# Mutating an antibody Fv against a Deltaproteobacteria antibiotic biosynthesis monooxygenase

Target sequence: MALTKIIIERKIKPGMENEFKRLMQEVLSRAVHSDGFISGETLQSVDDPTLYVTISQWKDISFWNDWVNSTERKKRQEEYERILSEPTRILALRYE

Starting Fv, numbered sequentially along each chain: VH: QVQLVQSGAEVKKPGASVKVSCKVSGYTDTKYYMHWVRQAPGKGLEWMGGFNVGSDPRIYAQKFQGRVTMTEDTSTDTAYMELSSLRSEDTAVYYCATQEVSTRDSDYEQPWGQGTLVTVSS VL: QSVVTQPPSVSAAPGQKVTISCSGSSSNSGYYFVSWYQQLPGTAPKLLIYDNDRRASGIPDRFSGSKSGTSATLGITGLQTGDEADYYCGTYDYFYKTSVFGGGTKLTVL

Here is the predicted structure of the unmutated complex.
């Protein structure tokens, strides 16, 4: 089992900030109950206020894969894509 | 069974500081959220702040920003809340409460400590 | 941050149903989750409901929660004299990781 860090970049359409925060609330309220979840935070870019980055930590990649492929998470991802100016970017990383 | 045991009651003078401890036992995984809440006599609950144990940052309620510090010692499973520049209106019972990370909905609960009375009097 | 308001007291007879409201100021950035707590005299609060409508472990189904917009409700059916307590709503914002409690509601079972 290798500790896994997930980086998610989302660039939202101007004016969609409240909808984005609503979706984040719904996702985060479920992620914290997911097996293998350790921590998460969402940060806004200093240089581009429409860019948000979520950094989360999981016990290993299999727990992230179970979460990201869950029915609820997929539904929320479809909702995100409608308010983004670019497709979501996801990096799954491990410590060396 | 998860237990939160807080330090004993304290009497302080205005302008002093108090540091309340909360020892957590019974988690098999040390990943949990810690919240601090106070209740003045005859009054309601007031959230002071919280954090994910073992990681940063700390989030403090705006009312307490600059006066409160929340720390932990993960080697002893003990969290601390320190409130400085005490005033008489800080007289309250101070509670710690936790929730385990990754808890399924069917097992979700939020254990609370027994409370620590802090009395601020001249 | 969120500001939430509760009635100071409610009452009902044993066996009856009671509801306790928790009303937010409009638009607290559009969204937050509500929890409900029971505080029996001389004891620490106990979580009843989290995330608007989910019961905590061990809480009987006669306790229920709901939320619509900025208005949330705790429902208690089959009232028992042991339900006489103070009840608090609390908000939680998973994005900013902040919380606010309502002022509390004293339930009297007559």

None of these binders has been made or assayed; all structures and binding effects are predictions.

## Round 1: heavy N to F at position 52, light Y to F at position 92

Q: What do phenylalanines in CDR-H2 and CDR-L3 do?

A: Predicted affinity decreases, so the starting design remains the baseline. Heavy N52 hydrogen-bonds to the backbone of target I38, which a phenylalanine side chain cannot do. Light Y92 has no stable target contact. The variant cannot be placed reliably, leaving its new contacts unknown.

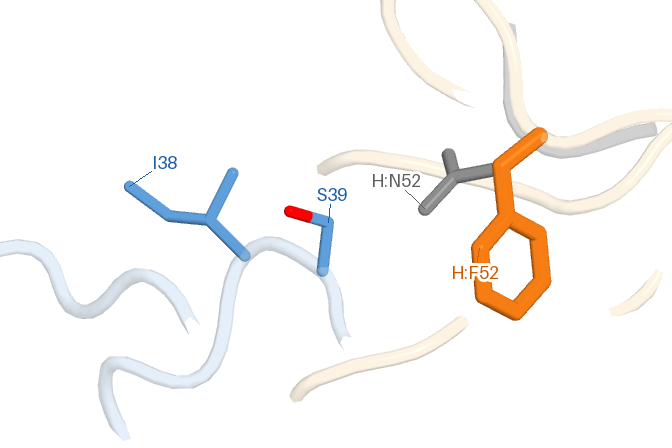
Heavy N to F at position 52, with the old side chain gray, the new one orange, and target I38 and S39 blue. Throughout, dashed lines are the polar contacts of just the one model drawn; some don't hold up in repeat predictions, and the text doesn't count them.

## Round 2: heavy S to N at position 55, light Y to R at position 31

Q: How do an amide in CDR-H2 and a charge in CDR-L1 fare?

A: The modelled interaction gets much weaker, and both are dropped. Heavy S55 only grazes target S39, while light Y31 lies against target R22 and Q25. An arginine there might repel target R22, though no dependable structure confirms this.

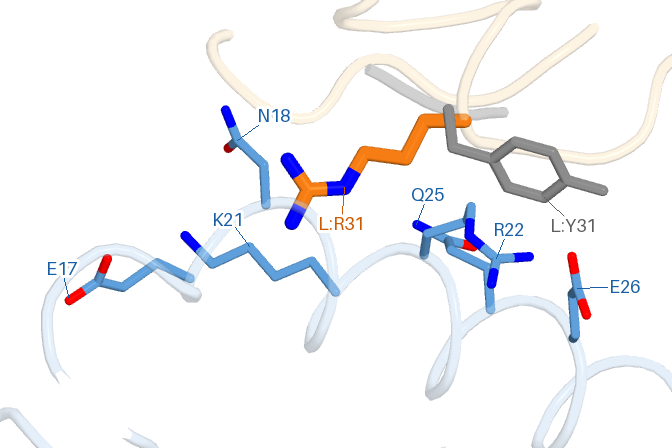
Light Y to R at position 31, overlaid on the baseline pose near target R22 and Q25.

## Round 3: light D to N at position 93, light Y to F at position 94

Q: What follows from conservative mutations in CDR-L3?

A: Predicted affinity decreases sharply, and the baseline stands. Light D93 and the backbone of light Y94 hydrogen-bond to target Q25, and the tyrosine rests on target L28 and S29. The variant's placement is uncertain; the lost charge or hydroxyl may help seat the loop on this helix.

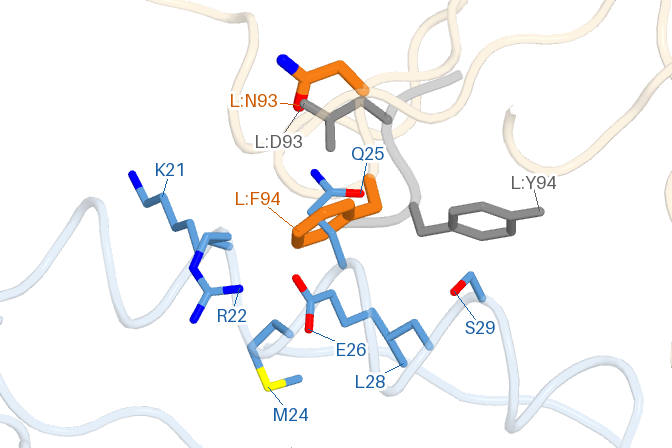
Light D to N at position 93 and Y to F at position 94, overlaid on the baseline pose near target Q25, L28 and S29.

## Round 4: light S to G at position 29, light Y to W at position 94

Q: What about glycine in CDR-L1 and a larger ring in CDR-L3?

A: The pair greatly weakens the modelled interaction and is discarded. Light S29 has no lasting target contact. Tryptophan may fit poorly where light Y94 meets target L28 and S29, but no clear binding arrangement emerges.

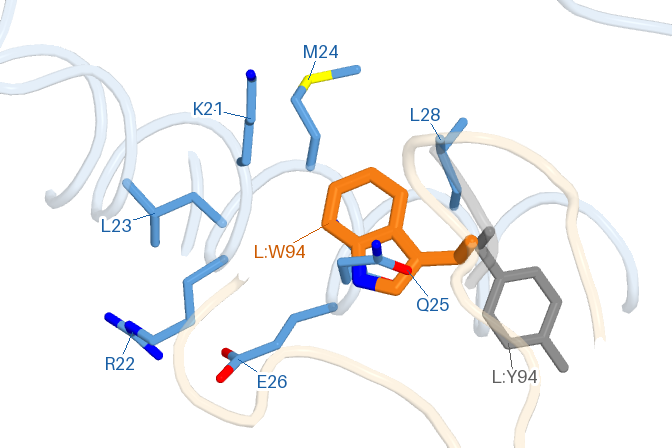
Light Y to W at position 94, overlaid on the baseline pose near target Q25 and L28.

## Round 5: heavy N to F at position 52, light K to L at position 97

Q: What happens when polar residues in CDR-H2 and CDR-L3 turn hydrophobic?

A: Predicted affinity increases greatly, making this the new baseline. Heavy F52 trades the hydrogen bond to target I38 for packing against target F37, S39 and G40. Light L97 gives up a hydrogen bond to the backbone of target G40 and leans on target E41.

Elsewhere, heavy V101 and light Y94 gain contact with target V32, while heavy D105 loses its salt bridge to target R30. This strand seems to suit nonpolar packing. Neither mutation earns sole credit, especially as heavy F52 also appears in round 1.

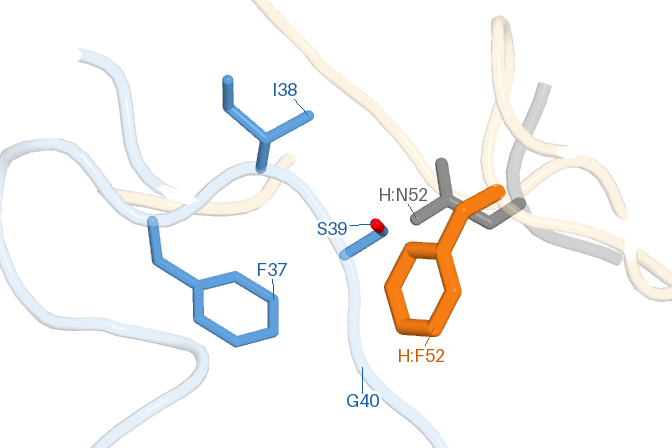
Heavy N to F at position 52 beside target F37, I38, S39 and G40.

## Round 6: heavy S to A at position 102, heavy R to K at position 104

Q: How does CDR-H3 respond to smaller side chains?

A: The modelled interaction gets weaker, so the baseline is unchanged. Heavy S102 hydrogen-bonds to the backbones of target V32, S34 and F37. Heavy R104 touches target H33 and S34 and forms a salt bridge with target E72. Neither replacement holds a stable contact, so either loss could matter.

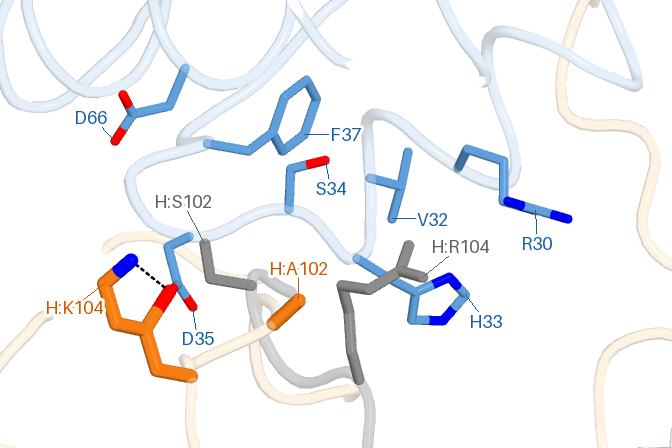
Heavy S to A at position 102 and R to K at position 104 near target V32, H33, S34 and F37.

## Round 7: heavy F to T at position 52, heavy S to D at position 55

Q: What does a more polar CDR-H2 do?

A: Predicted affinity decreases steeply, and neither mutation stays. Threonine probably cannot cover target F37, S39 and G40 as the ring does, and aspartate may disturb the hydrogen bond from heavy S55 to target S39. The new contacts are unresolved.

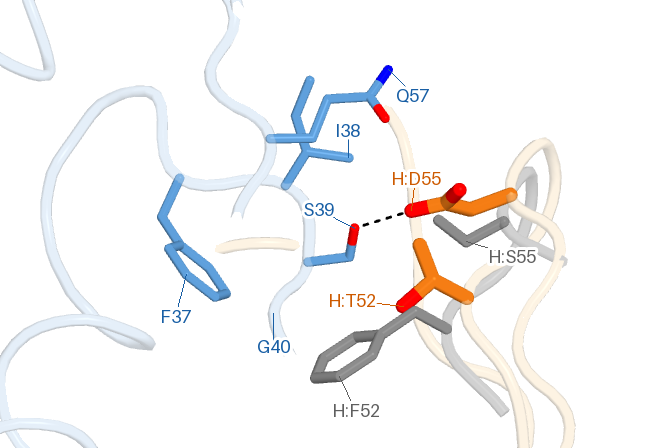
Heavy F to T at position 52 and S to D at position 55 near target F37, S39 and G40.

## Round 8: heavy R to K at position 104, light Y to F at position 92

Q: How do these CDR-H3 and CDR-L3 mutations behave together?

A: The modelled interaction gets stronger, and both join the baseline. Heavy K104 merely brushes target D35, giving up the arginine's contacts with target H33, S34 and E72. Light position 92 has no stable target contact before or after, while light Y96 gains packing against target K21. These contacts do not readily explain the gain, but the result points to heavy A102 as the likelier problem in round 6.

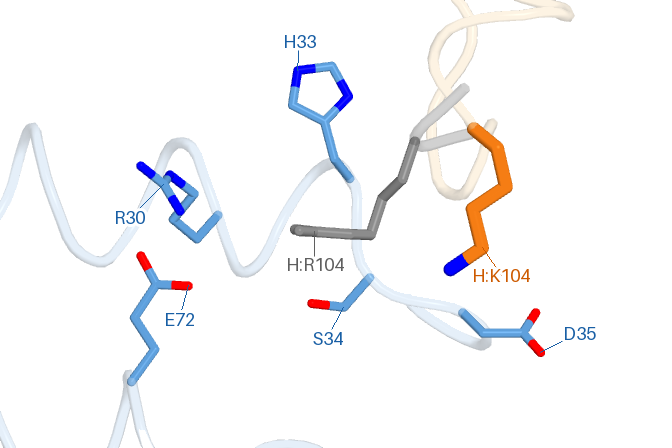
Heavy R to K at position 104 near target H33, S34, D35 and E72.

## Round 9: heavy D to E at position 29, heavy V to I at position 101

Q: What does an extra carbon in both CDR-H1 and CDR-H3 do?

A: Predicted affinity decreases, and the round 8 baseline holds. Heavy E29 loses a faint contact with target K59. Heavy I101 still meets target V32 and F37, but neighbouring heavy S102 loses its hydrogen bonds to the target, perhaps because the added bulk shifts the loop.

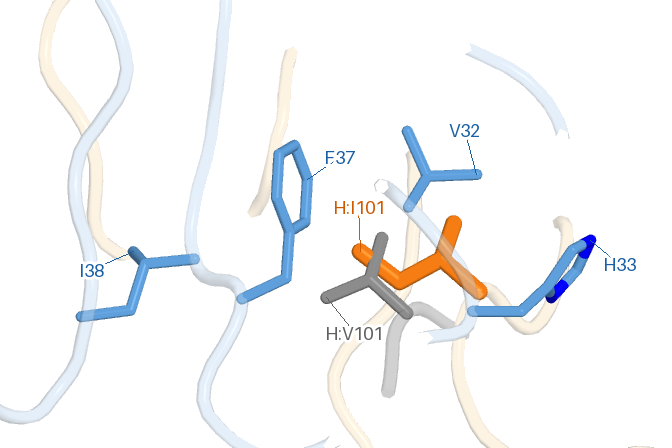
Heavy V to I at position 101 beside target V32 and F37.

## Round 10: heavy F to N at position 52, heavy V to I at position 53

Q: What if CDR-H2 regains its asparagine, with a larger neighbour?

A: The modelled interaction becomes far weaker, and the pair is set aside. Heavy V53 has no regular target contact, so losing the ring against target F37, S39 and G40 is the likelier cause, although the variant has no reliable pose.

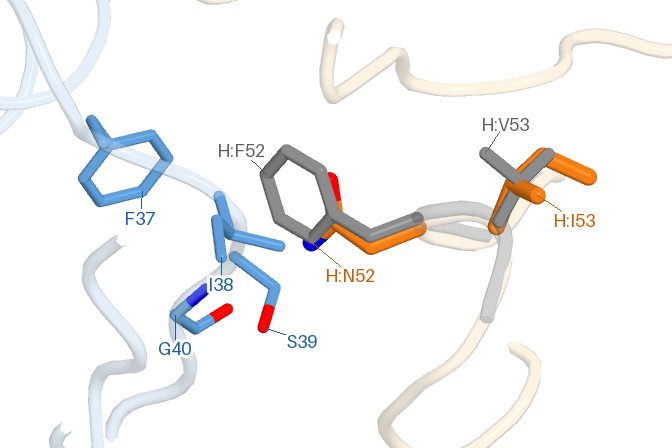
Heavy F to N at position 52 and V to I at position 53, overlaid on the baseline pose near target F37, S39 and G40.

## Round 11: light Y to F at position 94, light F to Y at position 95

Q: What comes of moving a hydroxyl between adjacent CDR-L3 rings?

A: A large decrease in predicted affinity leaves the baseline in place. Light Y94 lies on target L28, S29 and V32, and light F95 nestles among target F20, K21, M24, L28, T42 and Y52. Burying a hydroxyl in that largely nonpolar pocket may be costly, as may removing its neighbour's. The new geometry is uncertain.

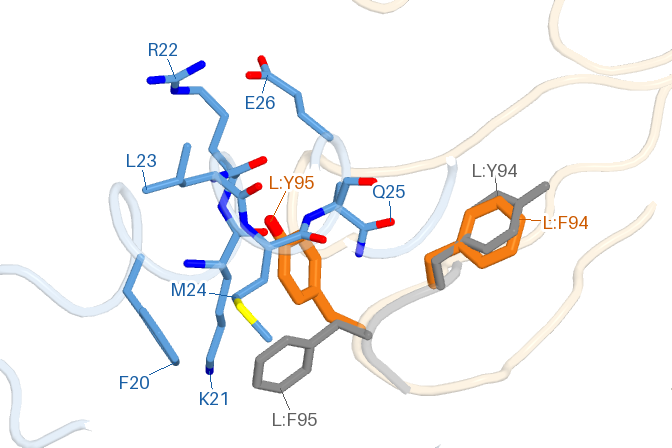
Light Y to F at position 94 and F to Y at position 95, overlaid on the baseline pose near target F20, K21, M24 and Q25.

## Round 12: heavy K to L at position 31, light Y to L at position 50

Q: How do leucines in CDR-H1 and the light framework fare?

A: The modelled interaction weakens greatly, so neither is kept. Heavy K31 rests against target I38, and light Y50 has no consistent target contact. With no trustworthy structure for the variant, the contacts leave this drop unexplained.

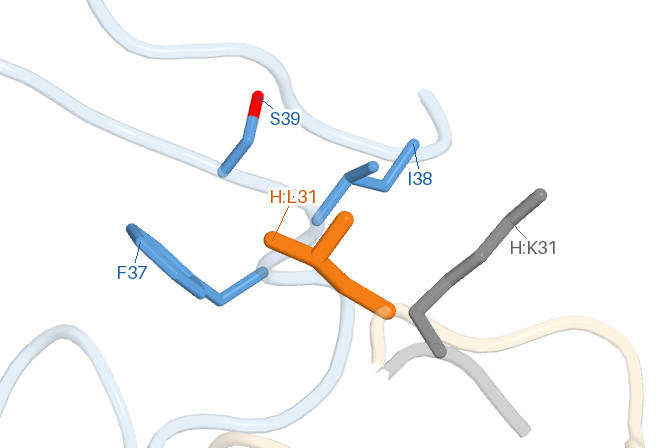
Heavy K to L at position 31, overlaid on the baseline pose near target I38.

## Round 13: heavy F to D at position 52, heavy S to G at position 102

Q: What do an acid in CDR-H2 and glycine in CDR-H3 bring?

A: Predicted affinity decreases greatly, and the baseline stays. Heavy D52 loses the ring's packing on target F37, S39 and G40. Heavy G102 keeps the backbone bond to target V32 but, lacking a hydroxyl, loses those to target S34 and F37. Light F95 also slips from target F20 and Y52. The restored salt bridge between heavy D105 and target R30 apparently cannot compensate.

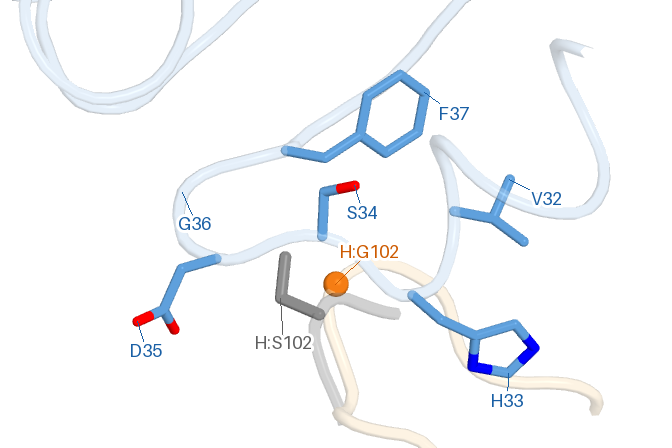
Heavy S to G at position 102 near target V32, S34 and F37.

## Round 14: heavy V to A at position 101, light Y to F at position 94

Q: What is the effect of trimming side chains in both CDR3 loops?

A: The modelled interaction is much weaker, and both mutations are dropped. Both original residues touch target V32. Alanine may leave a gap there, though every variant replacing light Y94 has fared poorly. The new contacts cannot be assigned.

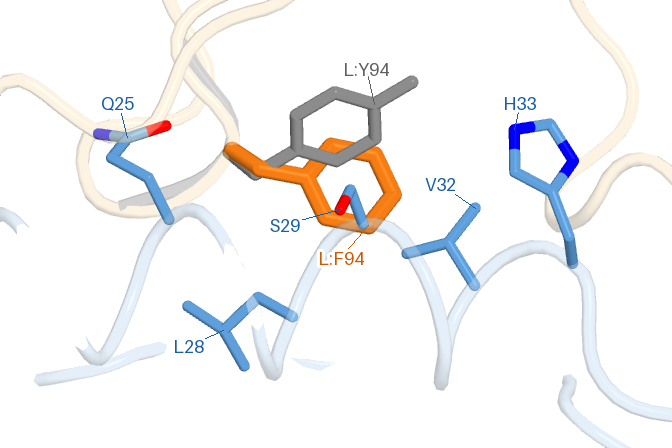
Light Y to F at position 94, overlaid on the baseline pose near target L28, S29 and V32.

## Round 15: heavy P to G at position 57, light S to L at position 29

Q: What about more flexibility in CDR-H2 and more bulk in CDR-L1?

A: Predicted affinity decreases sharply, so the baseline is retained. Heavy P57 sits against target E41, and light S29 skims target Q25. Glycine may loosen its loop, or leucine may crowd the helix; the variant's position is too uncertain to tell.

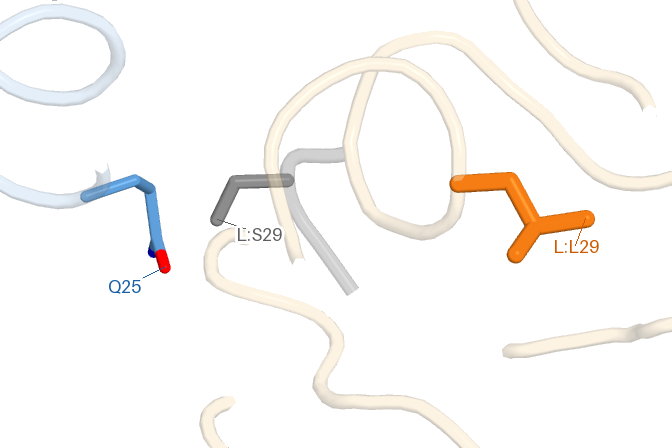
Light S to L at position 29, overlaid on the baseline pose near target Q25.

## The resulting design

The best design is the round 8 baseline, with far higher predicted affinity than the start and a confidently modelled interface. Its new residues are heavy F52 and K104 and light F92 and L97.

Final sequence: VH: QVQLVQSGAEVKKPGASVKVSCKVSGYTDTKYYMHWVRQAPGKGLEWMGGFFVGSDPRIYAQKFQGRVTMTEDTSTDTAYMELSSLRSEDTAVYYCATQEVSTKDSDYEQPWGQGTLVTVSS VL: QSVVTQPPSVSAAPGQKVTISCSGSSSNSGYYFVSWYQQLPGTAPKLLIYDNDRRASGIPDRFSGSKSGTSATLGITGLQTGDEADYYCGTFDYFYLTSVFGGGTKLTVL

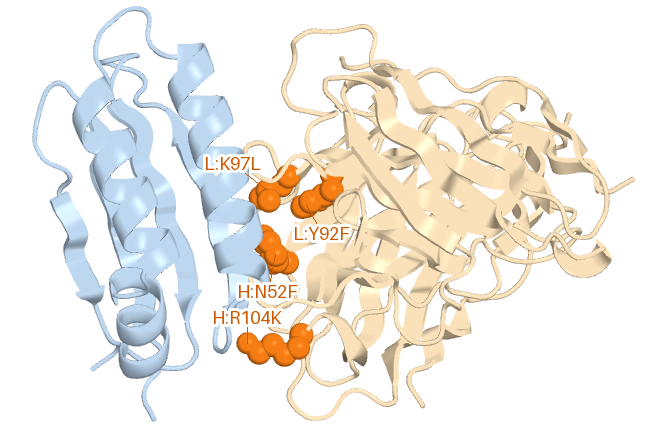
The final complex, with the target pale blue, the binder pale orange and the mutated side chains as orange spheres.

## What this target wants

Along the target helix, the predictions favor light D93 bonding to target Q25, tyrosine at light 94, and phenylalanine at light 95 in the pocket around target F20 and M24. Along target F37 to E41, they favor nonpolar packing from an aromatic ring at heavy 52, proline at heavy 57 and leucine at light 97. Between these patches, they favor a compact valine at heavy 101 and a serine at heavy 102 whose hydroxyl reaches the target backbone.

They argue against small polar residues at heavy 52, resizing heavy V101, removing the heavy S102 hydroxyl, and altering the rings at light 94 and 95. Because all mutations come in pairs, each single-position preference remains an inference.